# Mutating a minibinder against a YokE-like PH domain

The target was the YokE-like PH domain-containing protein from Holdemanella.

Target sequence: MDCMALSKWIRWLYFHGLGGSATMEYSINNELIGGISEENAVKCFEQIIAMLDSDERLNLPFITVNGKCCVATKKRLIKCSKNMFGYKFKEWNWSQITNVFYKTTLTAGTLILNTVDGEVKISINRGGTEFAGEILRKLKREAK

Starting binder sequence: MSYNEIKLIVGAILVNGGVSAESLKKIIEKLKKEKDSEIVIKAVEKILKLVENGKSIKEIPENFEDIIE

Here is the predicted structure of the unmutated complex.
Amino acid sequence: MDCMALSKWIRWLYFHGLGGSATMEYSINNELIGGISEENAVKCFEQIIAMLDSDERLNLPFITVNGKCCVATKKRLIKCSKNMFGYKFKEWNWSQITNVFYKTTLTAGTLILNTVDGEVKISINRGGTEFAGEILRKLKREAK
Amino acid sequence: MSYNEIKLIVGAILVNGGVSAESLKKIIEKLKKEKDSEIVIKAVEKILKLVENGKSIKEIPENFEDIIE
Repeated sequence: MDCMALSKWIRWLYFHGLGGSATMEYSINNELIGGISEENAVKCFEQIIAMLDSDERLNLPFITVNGKCCVATKKRLIKCSKNMFGYKFKEWNWSQITNVFYKTTLTAGTLILNTVDGEVKISINRGGTEFAGEILRKLKREAK
Repeated sequence: MSYNEIKLIVGAILVNGGVSAESLKKIIEKLKKEKDSEIVIKAVEKILKLVENGKSIKEIPENFEDIIE
């Protein structure tokens, strides 16, 4: 069920050119969002859904400017990428994250997570950075 | 389309499409070209109205589920 809903909005992102670009240079490539194709983005999100707990629901899905597929849930932030050899995952439970903030420049947006193992930076569309950042801050604040 | 599906779709659109009035208007124009998008259009229009009325950056994500209800 969640896979079908995600496939529908991924199609909308690619078909309508709603994929974020941090710079004007990236807006030229309408077939790819951060270098990831629609097909591979769907596959990455399917992999993320398969790893979720039975009581775990997606809260916010998004694609980074460098083509990583992300899902935030009430438990964690998951990042998936695909290469020629398979899928790579990174995940951070909210308990591992001490602070969430964000910053923007004229052309770029960055989510910043301070974790127990160091700082993590995630580059996303400038126009959505404040929205995504505040959603992540809320999820961190509400996590147990 | 369920309420949770609308939430996921709209949230993803806002992150990857942008939350400015200009971006939201372009998103609405593109969505009008698609079948079965009226529910999503109405949700994005509610957000556009809040942005045009000068609501703070925290109010939209903080109350996201209630806004798109």

All structures and binding outcomes here were predicted by computation, not measured.

## Step 1: K7->H/L14->P/E34->Q

The predicted verdict on K7->H/L14->P/E34->Q was greatly reduced binding. In the starting binder, K7 had grazed target L58 and N59, L14 had rested on target F131, and loop residue E34 had hydrogen-bonded to target H16. The variant could not be placed reliably. Proline probably disrupted helix 1, though its effect was not isolated.

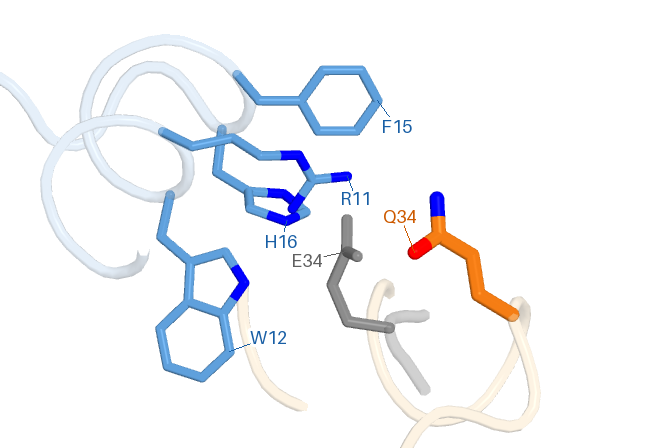
E34->Q overlaid on the earlier pose near target W12 and H16, with the old side chain gray, the new one orange and target residues blue. Dashes in these pictures mark polar contacts in a single prediction; the text goes by what most predictions agree on, which may be fewer bonds.

## Step 2: G11->V/N16->L/V40->I

Against the running best, still the starting design, G11->V/N16->L/V40->I lost heavily on predicted affinity. In helix 1, V11 packed against target L60 and F131, and in helix 3, I40 reached target W9. However, L16 lacked asparagine's hydrogen bond to the target I63 backbone, and binder V15 left target L60. The added hydrophobic contact may not have repaid those losses.

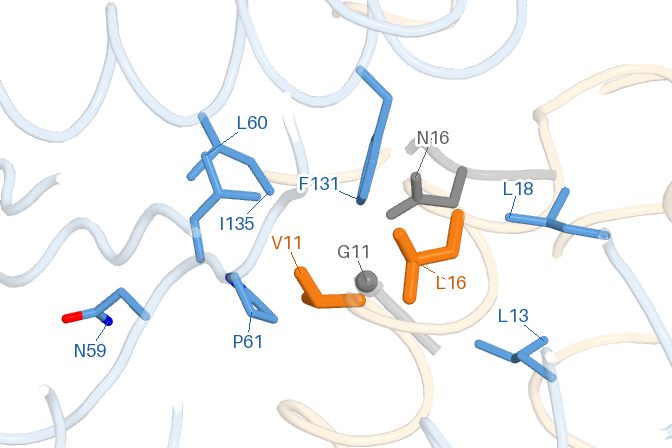
N16->L and G11->V near target L13, L18, L60 and F131.

## Step 3: K26->R/E29->K/E69->N

After K26->R/E29->K/E69->N, predicted affinity was higher, and this variant became the running best. Positions 26 and 29 in helix 2 and the terminal position 69 made no stable target contact before or after, so contacts did not explain the gain. The more positive net charge may have contributed.

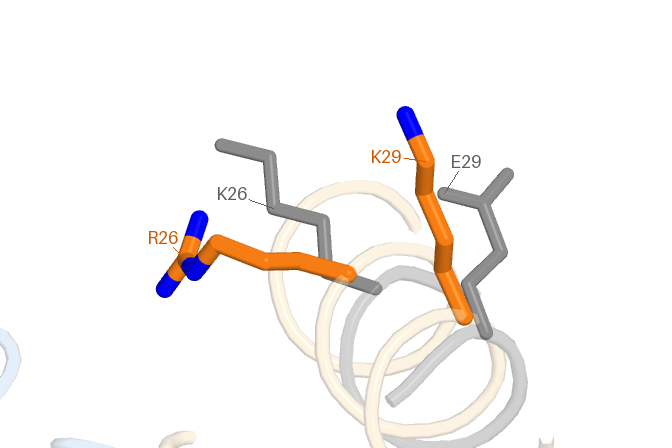
K26->R and E29->K, with no target residue close enough to draw.

## Step 4: E5->A

Benchmarked against the running best, E5->A ranked lower for predicted binding and was dropped. The helix 1 glutamate had packed against target A5, which alanine only brushed. That packing apparently mattered more than relief from the nearby negative charge of target D2.

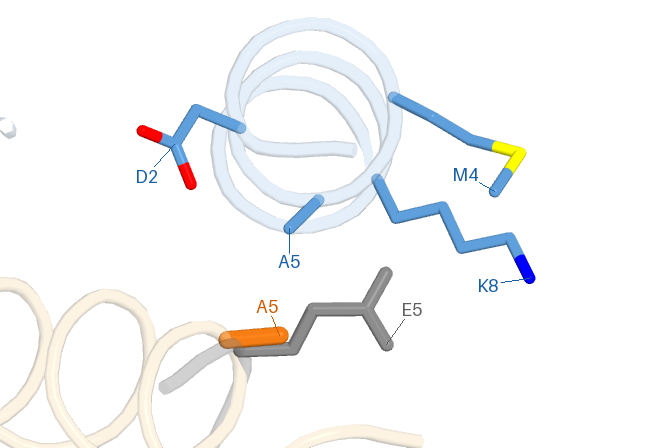
E5->A near target D2, A5 and K8.

## Step 5: F64->L

For F64->L, the computed verdict was much weaker binding. From helix 4, F64 had lain against target F131 and I135, whereas leucine made no lasting contact. This hydrophobic patch seemed to need the reach and flat face of an aromatic ring, and F64 stayed.

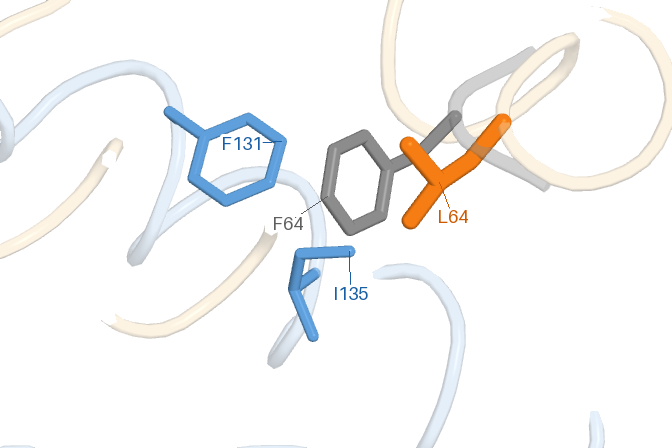
F64->L beside target F131 and I135.

## Step 6: I13->V/G18->Y/P61->D

The I13->V/G18->Y/P61->D variant lost to the running best by a wide margin on modelled affinity. Binder I13 had touched target L18, loop residue G18 had skimmed target N125, G127 and G128, and binder P61 had packed against target F131, E134 and I135. No dependable pose emerged. Tyrosine may have crowded the loop, or aspartate may have repelled target E134.

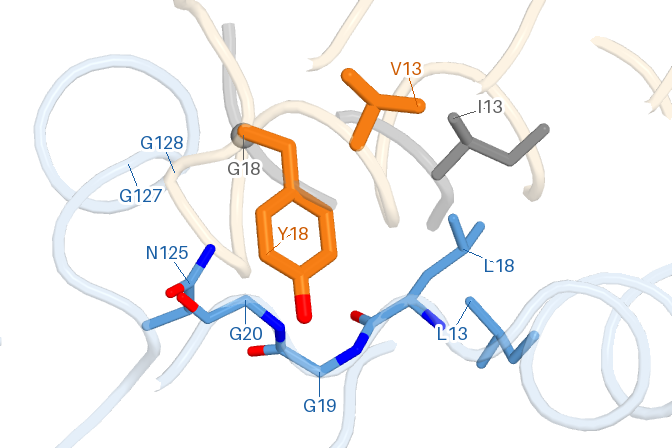
G18->Y and I13->V overlaid on the earlier pose near target L18, N125, G127 and G128.

## Step 7: S37->F

With S37->F, expected affinity was about the same, so the running best kept serine. In this binder loop, phenylalanine retained the contact with target W12 and added target K8. A larger contact surface evidently did not guarantee a better prediction.

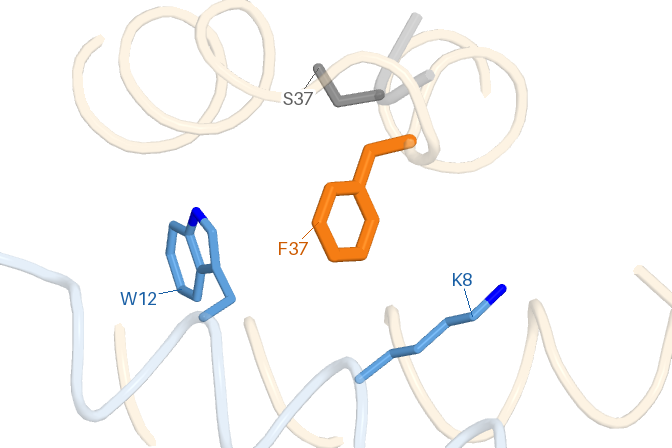
S37->F beside target K8 and W12.

## Step 8: V15->P

V15->P ranked far below the running best for predicted binding. V15 had nestled among target L60, F62, F131 and A132 while its backbone hydrogen-bonded to target N125. The variant's placement was uncertain. Proline lacks an amide hydrogen and restricts the backbone, so it plausibly distorted this part of helix 1.

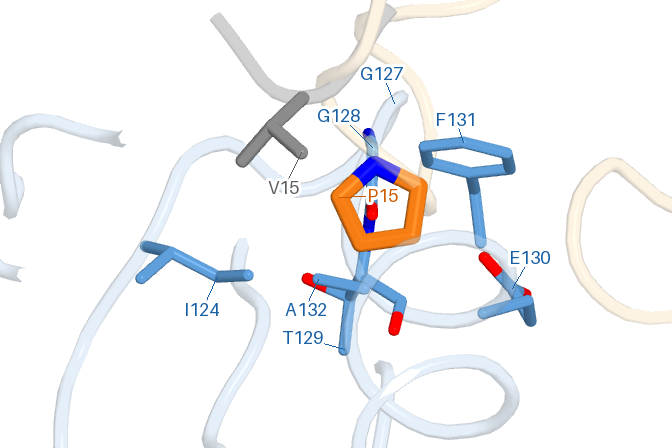
V15->P overlaid on the earlier pose near target I124, F131 and A132.

## Step 9: K30->L

The verdict on K30->L was sharply reduced predicted binding, and the variant was set aside. Leucine preserved helix 2's contact with target H16 and added W12. Elsewhere, hydrogen bonds from binder N16 to target I63 and from binder E62 to target K138 disappeared. The cost may have come from a shifted pose in this particular design, since the local contacts did not explain it.

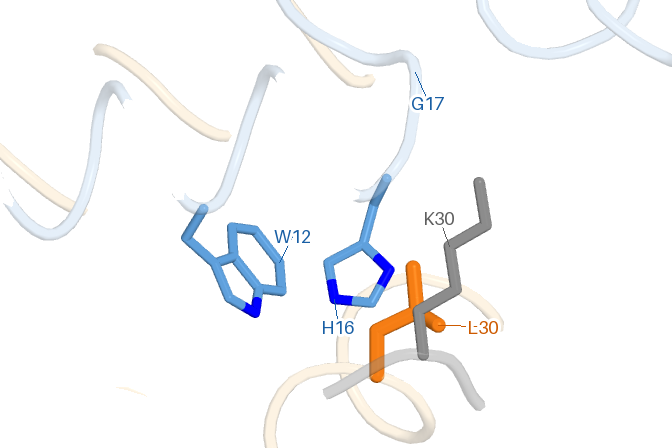
K30->L near target W12 and H16.

## Step 10: N16->E/K58->F

Against the running best, N16->E/K58->F lost badly on computed affinity. E16 kept the hydrogen bonds to target I63 and N125 but traded packing on target L13 for G19. In helix 4, F58 touched target E134 as lysine had. Partly burying a charge at position 16, or removing a positive one beside target E134, could have been responsible.

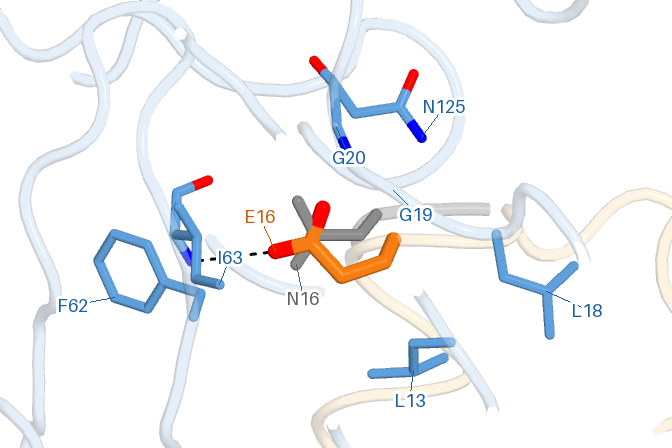
N16->E among target L13, G19, I63 and N125.

## Step 11: A12->M

After A12->M, predicted affinity was higher, and the mutation joined the running best. Alanine had scarcely reached the target from helix 1, while methionine packed against target L6, W9, I10, L13 and P61. Its long, flexible, nonpolar side chain appeared to fill a hydrophobic hollow that alanine had left open.

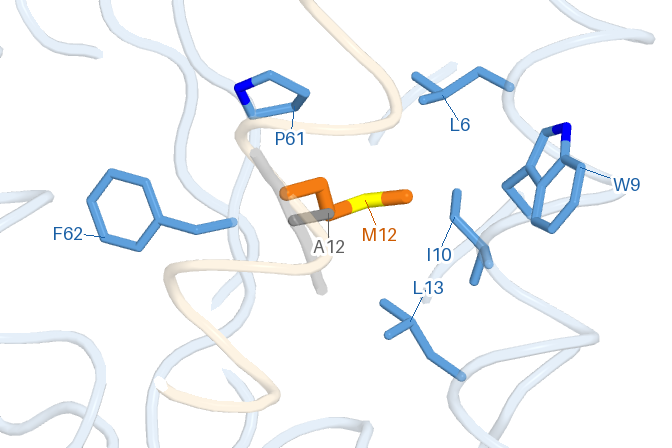
A12->M among target L6, W9, I10, L13 and P61.

## Step 12: L8->M/I9->V

Benchmarked against the new running best, L8->M/I9->V ranked about equally for predicted binding and was not kept. In helix 1, M8 held on to target L58 and P61 and exchanged target M1 and N59 for L6. V9 met target W9 just as isoleucine had. These conservative hydrophobic swaps seemed to be tolerated.

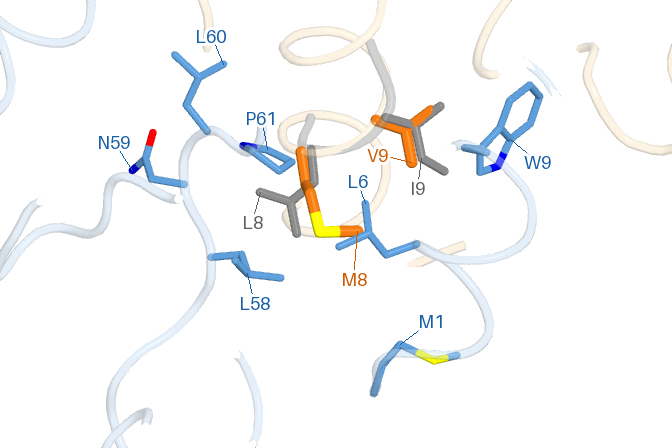
L8->M and I9->V near target L6, W9, L58 and P61.

## Step 13: L8->M/E34->Q/K58->R

The modelled verdict on L8->M/E34->Q/K58->R was essentially unchanged binding, leaving the running best in place. M8 repeated its contacts from the previous step, and R58 stayed against target E134. Q34 kept target W12 but released K8 and W9, suggesting that those loop contacts contributed little.

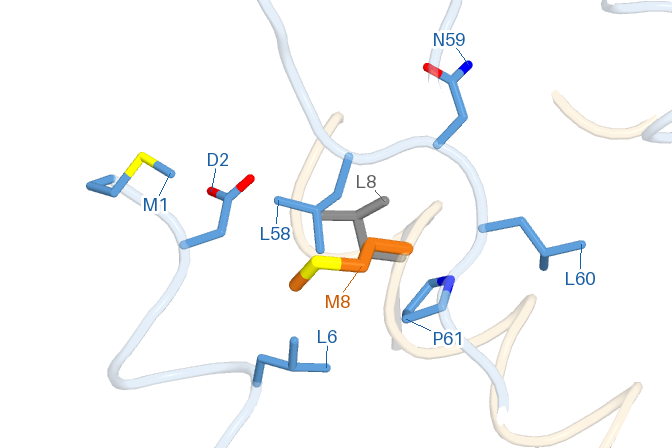
L8->M near target M1, L6, L58 and P61.

## Step 14: K30->L/F64->Y

Against the running best, K30->L/F64->Y won on predicted affinity, and both mutations were carried forward. Y64 preserved the aromatic packing on target F131 and I135, extended it to N59 and L60, and hydrogen-bonded to the target N59 backbone. L30 still touched target W12 and H16 but gave up lysine's hydrogen bond to the H16 backbone.

Since K30->L alone had fared poorly, tyrosine was the likelier source of the gain. The binder had acquired M12 in the meantime, however, so the comparison did not isolate it.

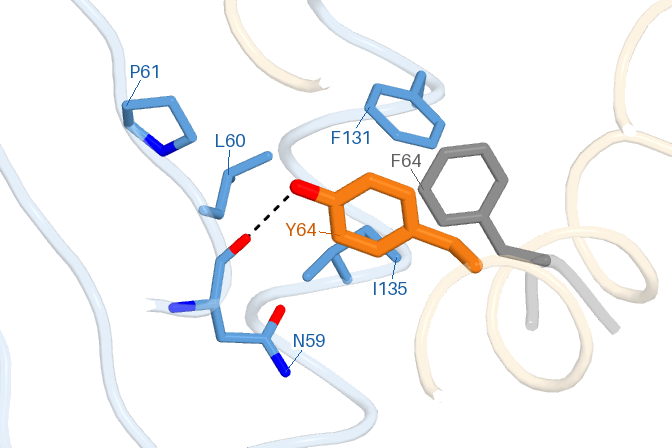
F64->Y among target N59, L60, F131 and I135.

## Step 15: E62->D

After E62->D, computed affinity was roughly the same, and E62 was retained. The shorter acid in helix 4 formed a salt bridge with target K138 but remained near the like charge of target E142. Surface salt bridges compete with water, which may explain the lack of benefit.

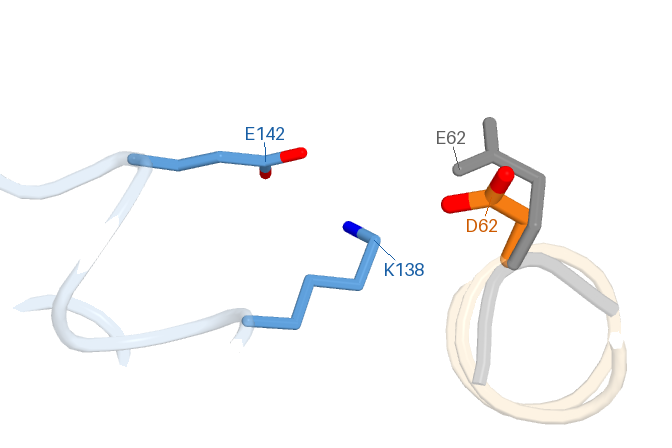
E62->D beside target K138 and E142.

## Step 16: D36->G/S37->T/E65->K

Compared with the running best, D36->G/S37->T/E65->K ranked far lower for predicted binding. In the binder loop, G36 lost only a glancing contact with target W9, and T37 still packed there. In helix 4, E65 had hydrogen-bonded to target N59 and formed salt bridges with target K74 and K138. Lysine lost these and put a positive charge beside K138, making charge reversal the likeliest cause.

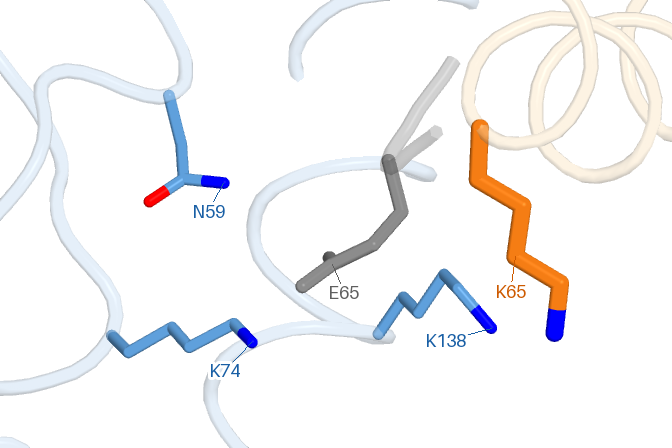
E65->K near target N59, K74 and K138.

## Step 17: M12->S/P61->I/E65->A

The predicted verdict on M12->S/P61->I/E65->A was much weaker binding, and the variant was discarded. Binder M12 had packed against target L13, G19, P61, F62 and I63, a surface that small, polar serine hardly reached. A65 lost glutamate's polar contacts, while I61 kept target E134 and I135 and added F131. The losses at positions 12 and 65 probably dominated, though their shares could not be separated.

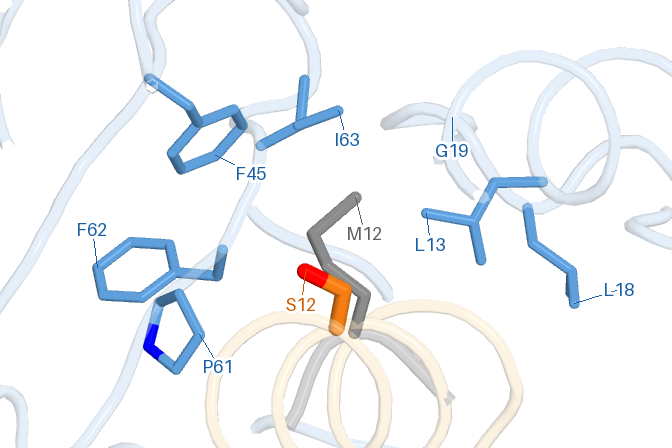
M12->S near target L13, P61, F62 and I63.

## Step 18: N4->E/L8->F/P61->A

The N4->E/L8->F/P61->A variant beat the running best on predicted affinity and replaced it. In helix 1, E4 kept the hydrogen bond to the target L58 backbone and moved its packing from target I49 and L58 to the oppositely charged R57. F8 retained target L6, I10, F45 and P61, exchanging L58 for M1. A61 added target F131 to E134 and I135, and binder E5 gained a hydrogen bond to target W9. Fuller packing and better charge pairing were both plausible, but no single mutation could take the credit.

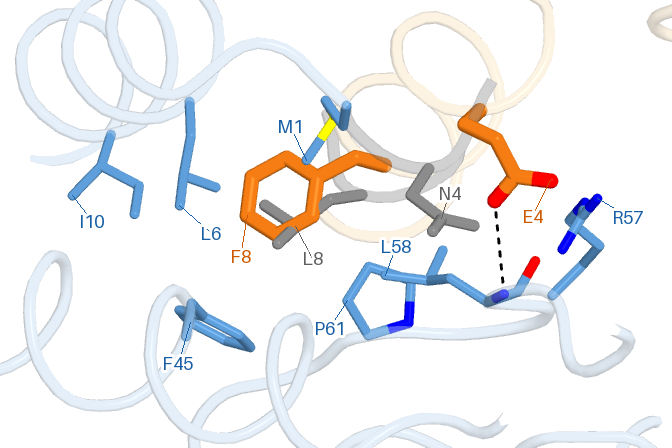
L8->F and N4->E near target M1, L6, I10, F45 and R57.

## The final design

The step 18 variant was the overall best, with far better predicted binding than the start and a confidently modelled interface. It carried N4->E/L8->F/A12->M/K26->R/E29->K/K30->L/P61->A/F64->Y/E69->N.

Final binder sequence: MSYEEIKFIVGMILVNGGVSAESLKRIIKLLKKEKDSEIVIKAVEKILKLVENGKSIKEIAENYEDIIN

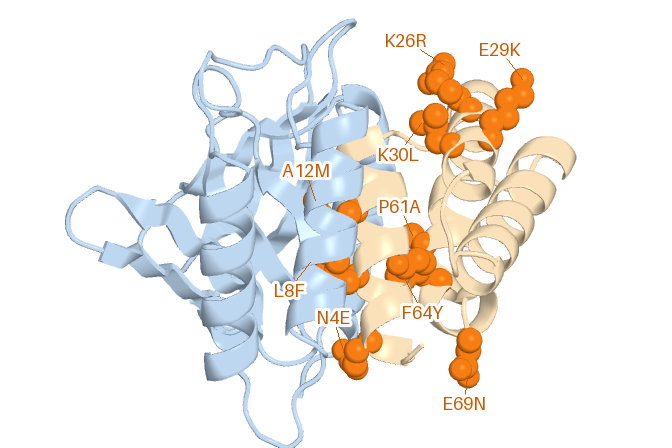
The final complex, with the target pale blue, the binder pale orange and side chains that differ from the start as orange spheres.

## What this target wants from a binder

The predictions favored a substantial hydrophobic face on binder helix 1: a large nonpolar residue at position 8 against target L6, I10 and F45, methionine at 12 against target L13 and P61, and valine at 15 against target F62 and F131. Beside these, they favored neutral, polar asparagine at 16, bonded to the target I63 backbone. Glutamate was preferred to alanine at 5.

On helix 4, they favored an aromatic ring at 64 against target F131 and I135, and probably an acid at 65 near target N59, K74 and K138. Extra bulk at loop position 37 and a shorter acid at 62 made little difference.

The predictions argued against proline in the binding stretch of helix 1 and against losing the ring at 64. Less certainly, because these mutations came in combinations, they also disfavored serine at 12, leucine or glutamate at 16, and removing or reversing the charge at 65.